# Reviewing a minibinder against a RinA family transcriptional regulator

The binder covers a mostly helical surface of a RinA family transcriptional regulator, where hydrophobic side chains lie among many charged ones and basic loops form part of the rim.

Target sequence: MELAVATKKGVFNRVEAILYCYPQMKKEIQMIRESIMFDKEEIDENTGGGRPSLPGKPTERIATRLAMDKDLEKLERTVKAVEEVYNSLPDEYRRLIQLRYWTSRQYRWEQKMTWERIANELHISRPTVFRMRKEVIEAIAKRLERE

Starting design, an 85-residue minibinder: MSRRRRRRRRRRRLRRRFRRFMRLFAQYMQYLDNVDDDDDEGELSAESAIAYLREHGLITDEDEAFLRGFDDSALGYLAWLGLNQ

Structure prediction before any mutation:
Amino acid sequence: MELAVATKKGVFNRVEAILYCYPQMKKEIQMIRESIMFDKEEIDENTGGGRPSLPGKPTERIATRLAMDKDLEKLERTVKAVEEVYNSLPDEYRRLIQLRYWTSRQYRWEQKMTWERIANELHISRPTVFRMRKEVIEAIAKRLERE
Amino acid sequence: MSRRRRRRRRRRRLRRRFRRFMRLFAQYMQYLDNVDDDDDEGELSAESAIAYLREHGLITDEDEAFLRGFDDSALGYLAWLGLNQ
């Protein structure tokens, strides 16, 4: 009898996933808002029953349509929490987040910057980089609890 | 078959495919919650997720190739959507 979401490990994992997907979440919020505004504009002009036209976008926008109707408020709160914590952190913590979670790479599957390489880049010890990672995730988790 | 109907059919197939991946990534997240590990590299990566799904026969080679075309942020978003279903 286990509720996986309630465990400390489960919370840690979910917050870390949010950090990884933050850049996509920002894109999705913008796309959802544009789609809502476009539909509202179309309805005002086509009161006589015209169908709203949706922007035809490549495969990368399919996820937006799956989430559009119920997740915008939750998505916005999640992004806000990440941004507030990020902006309150010292520069080395922000650099850690950028290096681990927000780095663009040409061959993503071949190379993710390891914690050892991040520690070397930031000129800190391995135990220190893992402590900083934990502090970041816990700060975001605590901020999300207030939402 | 008209271009409009073909487009709608394609979109429905893509939605179903994405919903399946959302469920599979949610299953992977649940697996991670129950793994007792000291992995210093972190457990959340697209590579680890796909390895898990492939090892358990949950995705085909075609699925794997398709998923590898997305960046980590997009795959993380699919996982987030799956967890919020």

All structures here are computer models, and every effect on binding is predicted from them, not measured. Each round mutates the running best and is compared with it.

## Round 1: D40L/L44F/D71E

In the binder's loops, D40 and D71 graze target R126 and R108, respectively. Binder L44 lies against target E16, A17 and Y20, with backbone hydrogen bonds to Y20 and K112. Predicted affinity falls.

Binder L40 brushes target R133 and E71 forms a salt bridge with target K27, but F44 finds no steady partner. Binder S73 also loses its hydrogen bonds to the target backbone. These losses may outweigh the new bridge, though no mutation is isolated.

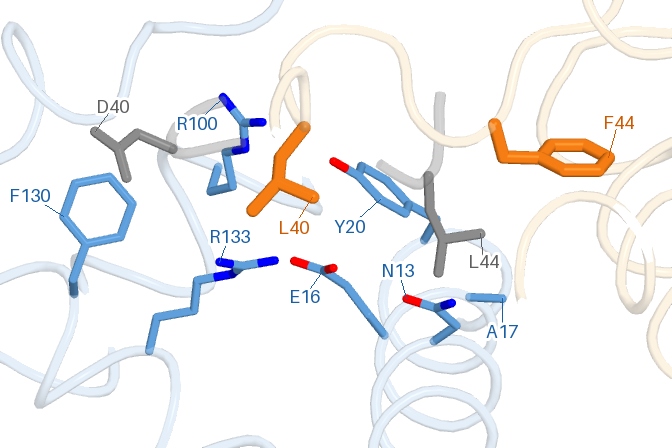
L44F and D40L near target E16, A17, Y20 and R133, with old side chains gray, new ones orange and target residues blue. Here and below, any dashes link polar atoms that lie close in one sampled model; the description keeps to bonds found in a majority of the models.

## Round 2: E47S

Binder E47, in helix 2, rests against target W109. The variant underperforms in silico. Serine makes no lasting contact, probably because it is too short to reach the indole ring.

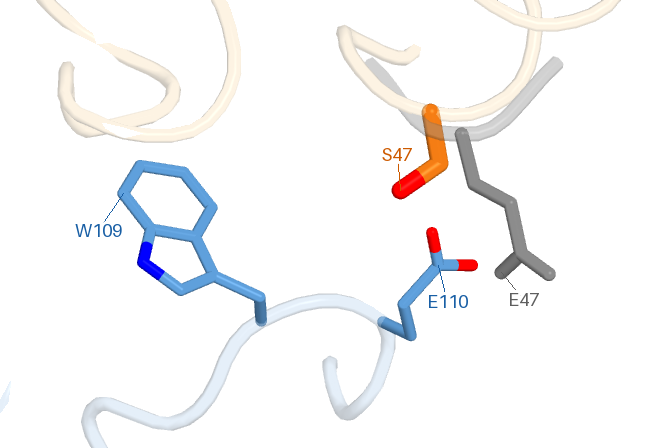
E47S beside target W109 and E110.

## Round 3: D72E

Binder D72, in helix 4, only skims target R108. The mutation is predicted to be tolerated. The longer glutamate forms a salt bridge with target K112, and binder A74 meets target Q24, without a net benefit. Exposed ion pairs often add little because water competes for both charges. The starting design remains the running best.

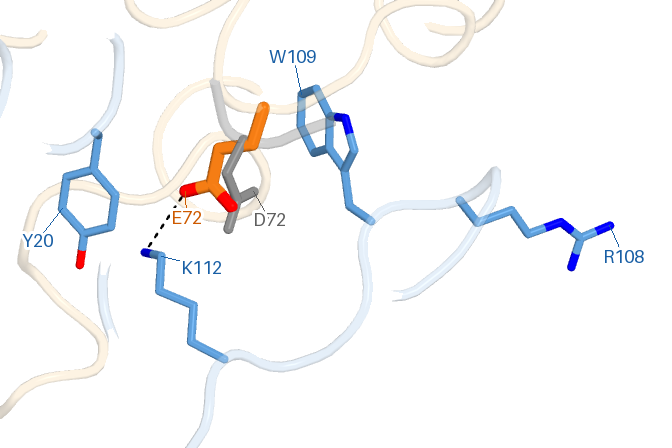
D72E with target Y20, R108, W109 and K112.

## Round 4: G42T

Binder G42 sits in a loop, with no consistent target contact. Predicted affinity holds about level. Threonine has no partner either, which may explain the indifference, although the binder repositions and brings its R15 and F18 against target R65. The mutation is not kept.

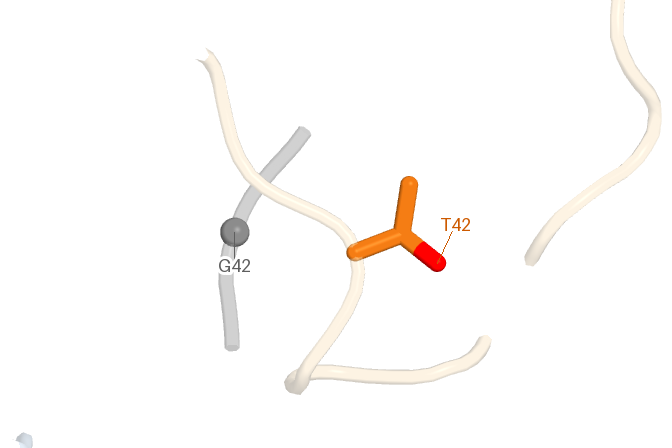
G42T, with the old binder overlaid on the new pose and no target residue close enough to draw.

## Round 5: L67F

Binder L67, in helix 3, makes no regular contact with the target. The result is a large predicted loss. The variant cannot be placed reliably, and interface contacts offer no explanation. The bulkier ring might disturb the binder's own packing.

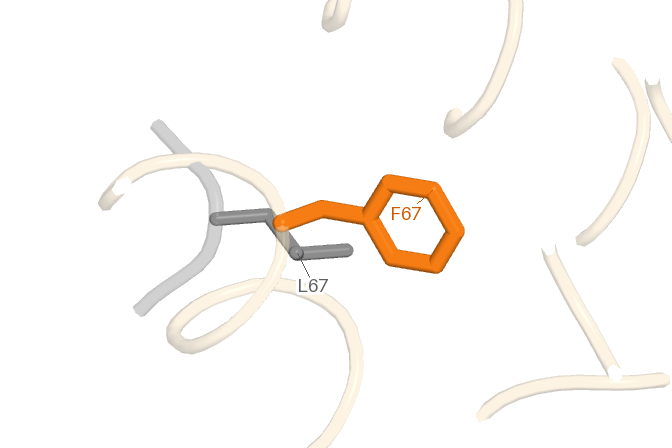
L67F overlaid on the earlier design's pose, with no target residue near enough to show.

## Round 6: D33G

Binder D33, in helix 1, hydrogen-bonds to target N13 and forms a salt bridge with target R14. Predicted affinity falls sharply, and no dependable binding arrangement emerges. Glycine removes the carboxylate behind these interactions and also favors helices poorly. Either effect could contribute.

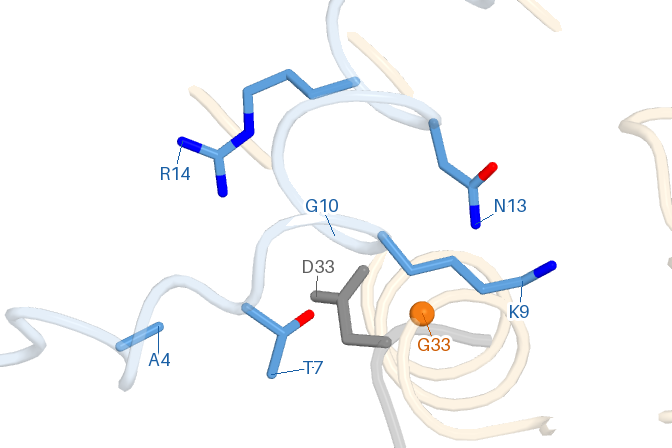
D33G near target K9, G10, N13 and R14.

## Round 7: A46M

Binder A46, in helix 2, touches target W109. Predicted binding is essentially unchanged. Methionine does not hold that contact, and the binder moves. Its R19 and E43 gain salt bridges to target D69 and R133, while its L44 loses the backbone hydrogen bond to target Y20. The changes plausibly cancel, and the starting design stays.

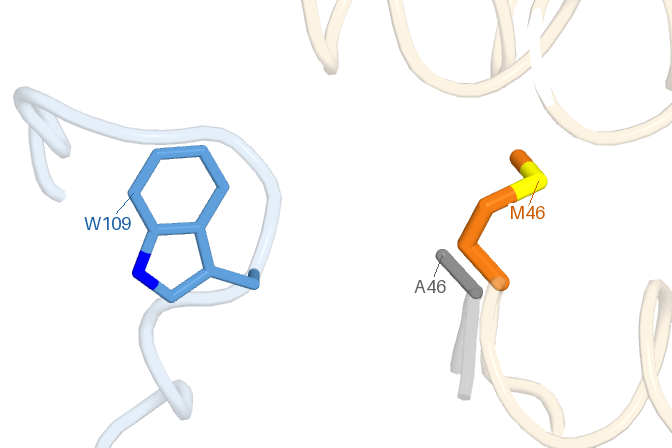
A46M next to target W109.

## Round 8: L14R/L32P/A74K

In binder helix 1, L14 packs against target I62, and L32 lightly contacts target K9 and N13. Binder A74, in helix 4, grazes target Q24. The combination is predicted to be severely damaging.

The modelled placement is too uncertain to yield contacts. Proline can break a helix, and arginine puts a charge against a hydrophobic partner, but the three effects cannot be separated.

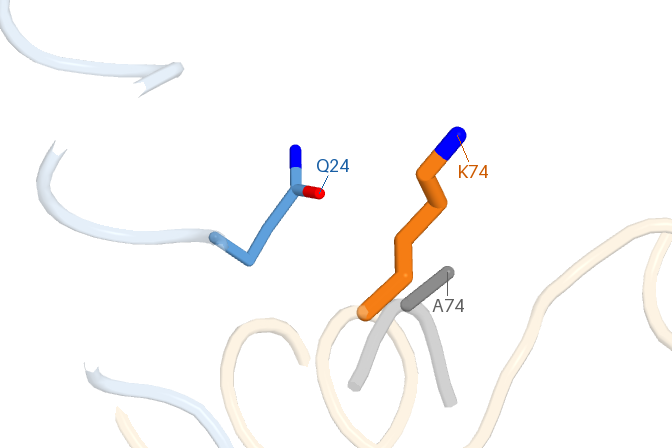
A74K beside target Q24.

## Round 9: M22I

Binder M22, in helix 1, makes only glancing contact with target L66. The variant outperforms the running best in silico.

Isoleucine has no steady target partner, but the binder settles differently and its W80 now reaches target C21. The benefit may be indirect, through the seating of the helices, though the contacts do not establish this. M22I is carried forward.

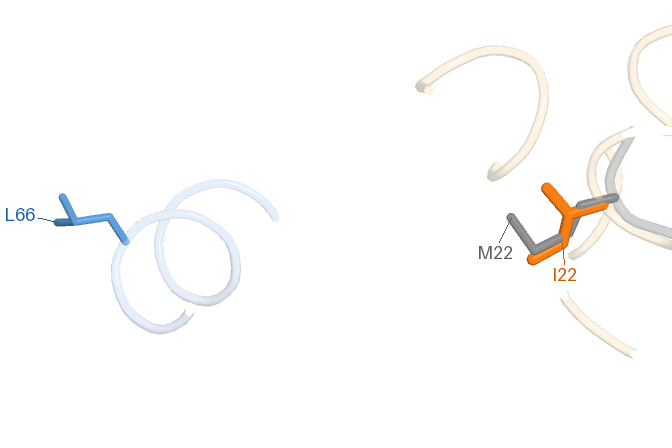
M22I near target L66.

## Round 10: D33F/L44F/I50V

Binder D33 makes its polar contacts with target N13 and R14, and L44 lies against target E16, A17 and Y20. Binder I50, in helix 2, touches target W109. Predicted affinity drops steeply.

No trustworthy complex is obtained. Phenylalanine cannot supply the carboxylate's interactions, a loss shared with round 6, although L44F and I50V may contribute too.

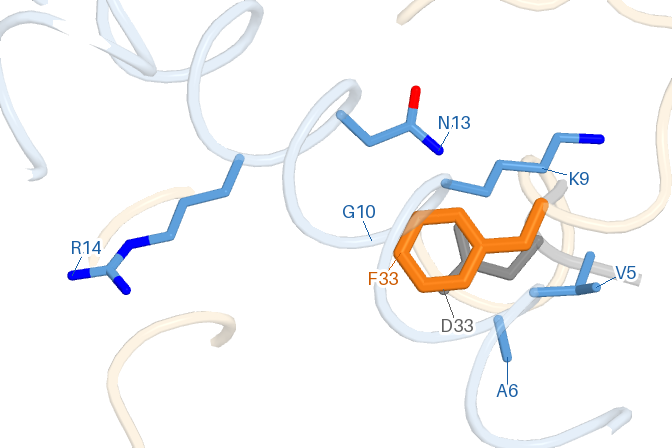
D33F among target K9, G10, N13 and R14.

## Round 11: L32D/E47Y/W80H

Binder L32 skims target K9 and N13, and E47 now just brushes target W109. Binder W80, in helix 4, nestles against target I18, C21, M25, K74 and L75. This variant underperforms by a wide margin in silico.

Its position on the target is unresolved. A smaller, more polar histidine would cover the largely hydrophobic patch less well than tryptophan, making W80H a plausible but unproven cause.

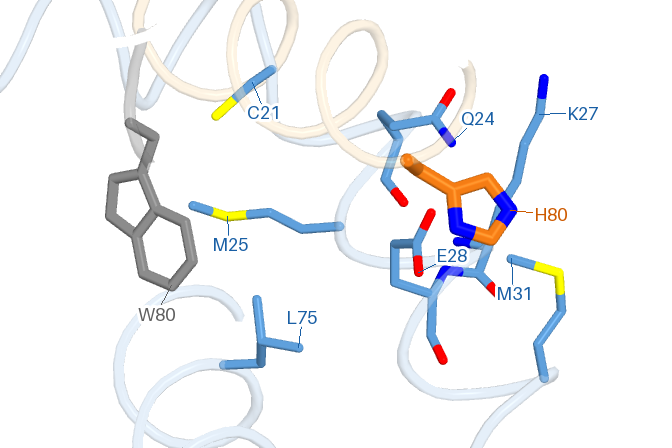
W80H overlaid on the earlier design's pose, near target C21, M25, E28 and L75.

## Round 12: L32H/E47G/Y77W

Binder L32 and E47 have the same light contacts, while Y77, in helix 4, lies across target Q24, M25, E28 and L75. The mutations are predicted to diminish binding greatly.

Again the models give no reliable placement. Tryptophan may crowd the tyrosine's site and glycine may loosen helix 2, but neither is tested alone.

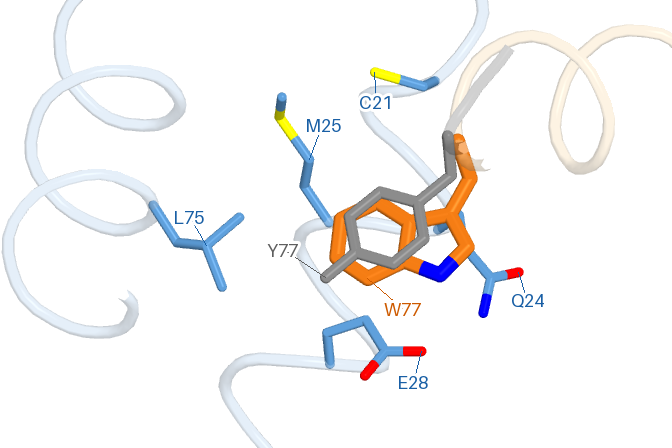
Y77W overlaid on the earlier design's pose, with target Q24, M25, E28 and L75.

## Round 13: L44P

Binder L44 spans target E16, A17 and Y20 from its loop. A large predicted loss follows.

Proline touches only target A17. The binder shifts, and its W80 leaves target C21, although its L14 and F18 gain contact with target I62 and L66. In this background, the lost packing around target Y20 and C21 seems to go uncompensated.

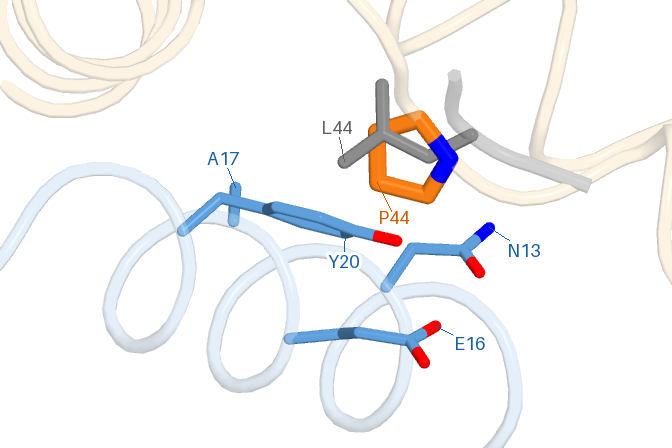
L44P with target N13, E16, A17 and Y20.

## Round 14: N84I

Binder N84, at the end of helix 4, hydrogen-bonds to target K74. The mutation is predicted to be damaging. Isoleucine rests against target M1 and K74 in an altered pose, and binder E43 gains a salt bridge to target R133. The new packing apparently does not repay the lost hydrogen bond.

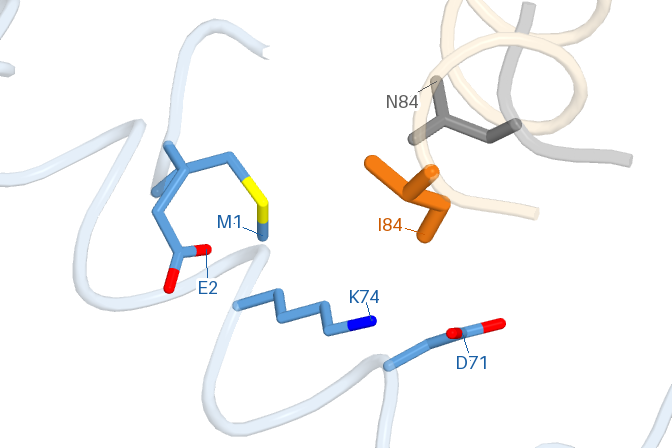
N84I near target M1, E2, D71 and K74.

## Round 15: L44P/L75V/G76M

Binder L44 contacts target E16, A17 and Y20. In binder helix 4, L75 has no steady target partner and G76 only grazes target C21. Predicted affinity rises substantially.

In the adjusted pose, binder P44 touches target E16, V75 remains without a partner, and M76 packs against target A17, Y20 and C21. Since L44P alone is a large predicted loss, the benefit depends on one or both helix 4 mutations. G76M is the likelier source: methionine covers surface that glycine cannot, including some that L44 vacates, and suits a helix better. It is not isolated, however. All three mutations are carried forward.

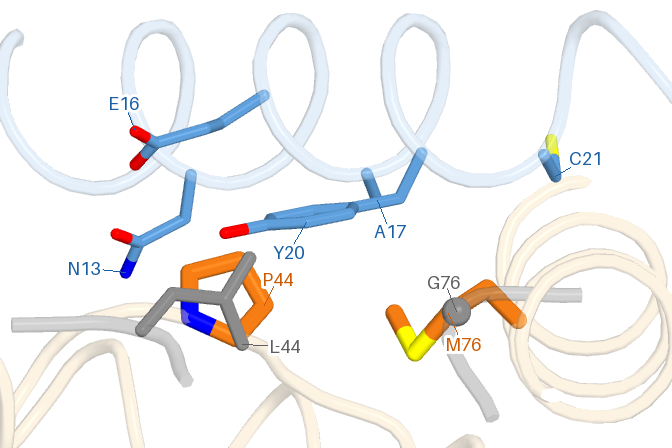
L44P and G76M around target E16, A17, Y20 and C21.

## Round 16: R19Y/D33W/M76I

In binder helix 1, R19 forms a salt bridge with target D69, and D33 engages target N13 and R14. Binder M76 covers target A17, Y20 and C21. The trio is predicted to diminish binding markedly.

The binder moves, with its Y19 against target L66 and its W33 against target N13 and R14. Binder I76 keeps the methionine's partners. Trading salt bridges for aromatic packing is the likeliest cost, consistent with the other replacements of D33, but blame cannot be assigned to one mutation.

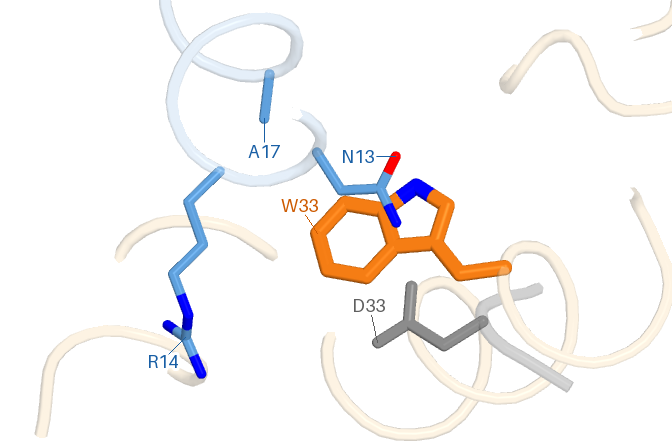
D33W with target N13, R14 and A17, the old binder overlaid on the new pose.

## Round 17: F18Q/S73Y/Y77L

Binder F18, in helix 1, packs against target T59, I62 and L66. Binder S73 touches target P23 and hydrogen-bonds to the backbone of Y20, C21 and Q24. Binder Y77 covers target Q24, M25, E28 and L75. The variant falls far short of the running best in silico.

In a changed pose, binder Q18 hydrogen-bonds to the backbone of target I62. Binder Y73 keeps target P23 but bonds to the T103 backbone instead, and L77 gains target C21 while losing target L75. Reduced hydrophobic coverage and the loss of serine's close fit probably both matter.

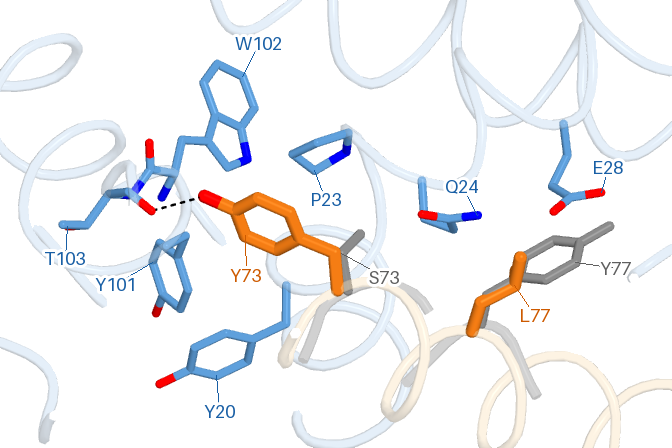
S73Y and Y77L with target Y20, P23, Q24, E28 and T103.

## The resulting design

The overall best is the round 15 design, M22I/L44P/L75V/G76M. It far outperforms the start in silico, and its interface is predicted with confidence.

Final sequence: MSRRRRRRRRRRRLRRRFRRFIRLFAQYMQYLDNVDDDDDEGEPSAESAIAYLREHGLITDEDEAFLRGFDDSAVMYLAWLGLNQ

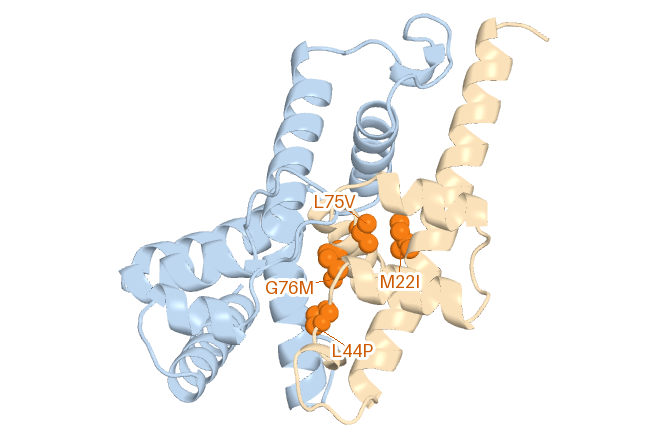
The whole final complex, with the target pale blue, the binder pale orange and side chains that differ from the start as orange spheres.

## What this target wants from a binder

The predictions favor a hydrophobic face on binder helix 4. M76 covers target A17, Y20 and C21, while the aromatic Y77 and W80 share target M25 and L75. Beside them, the small binder S73 hydrogen-bonds to the target backbone. On helix 1, binder L14 and F18 supply nonpolar contact around target I62. Support for these side chains comes from modelled contacts and combined mutations.

The best-supported polar requirement is an aspartate at binder position 33, facing target N13 and R14, as every variant replacing it is a large predicted loss. Single mutations also favor isoleucine at binder position 22, leucine at 67 and asparagine at 84, plus glutamate over serine at 47 in the starting design. Around the rim, the final model pairs binder R19 with target D69, and the binder's acidic D37, E43, D71 and D72 with target lysines and arginines.

The predictions argue against swapping established polar contacts for hydrophobic bulk, and against using L44P without its helix 4 companions. They also caution against assuming that an extra salt bridge will help, or that a residue without target contacts is free to change.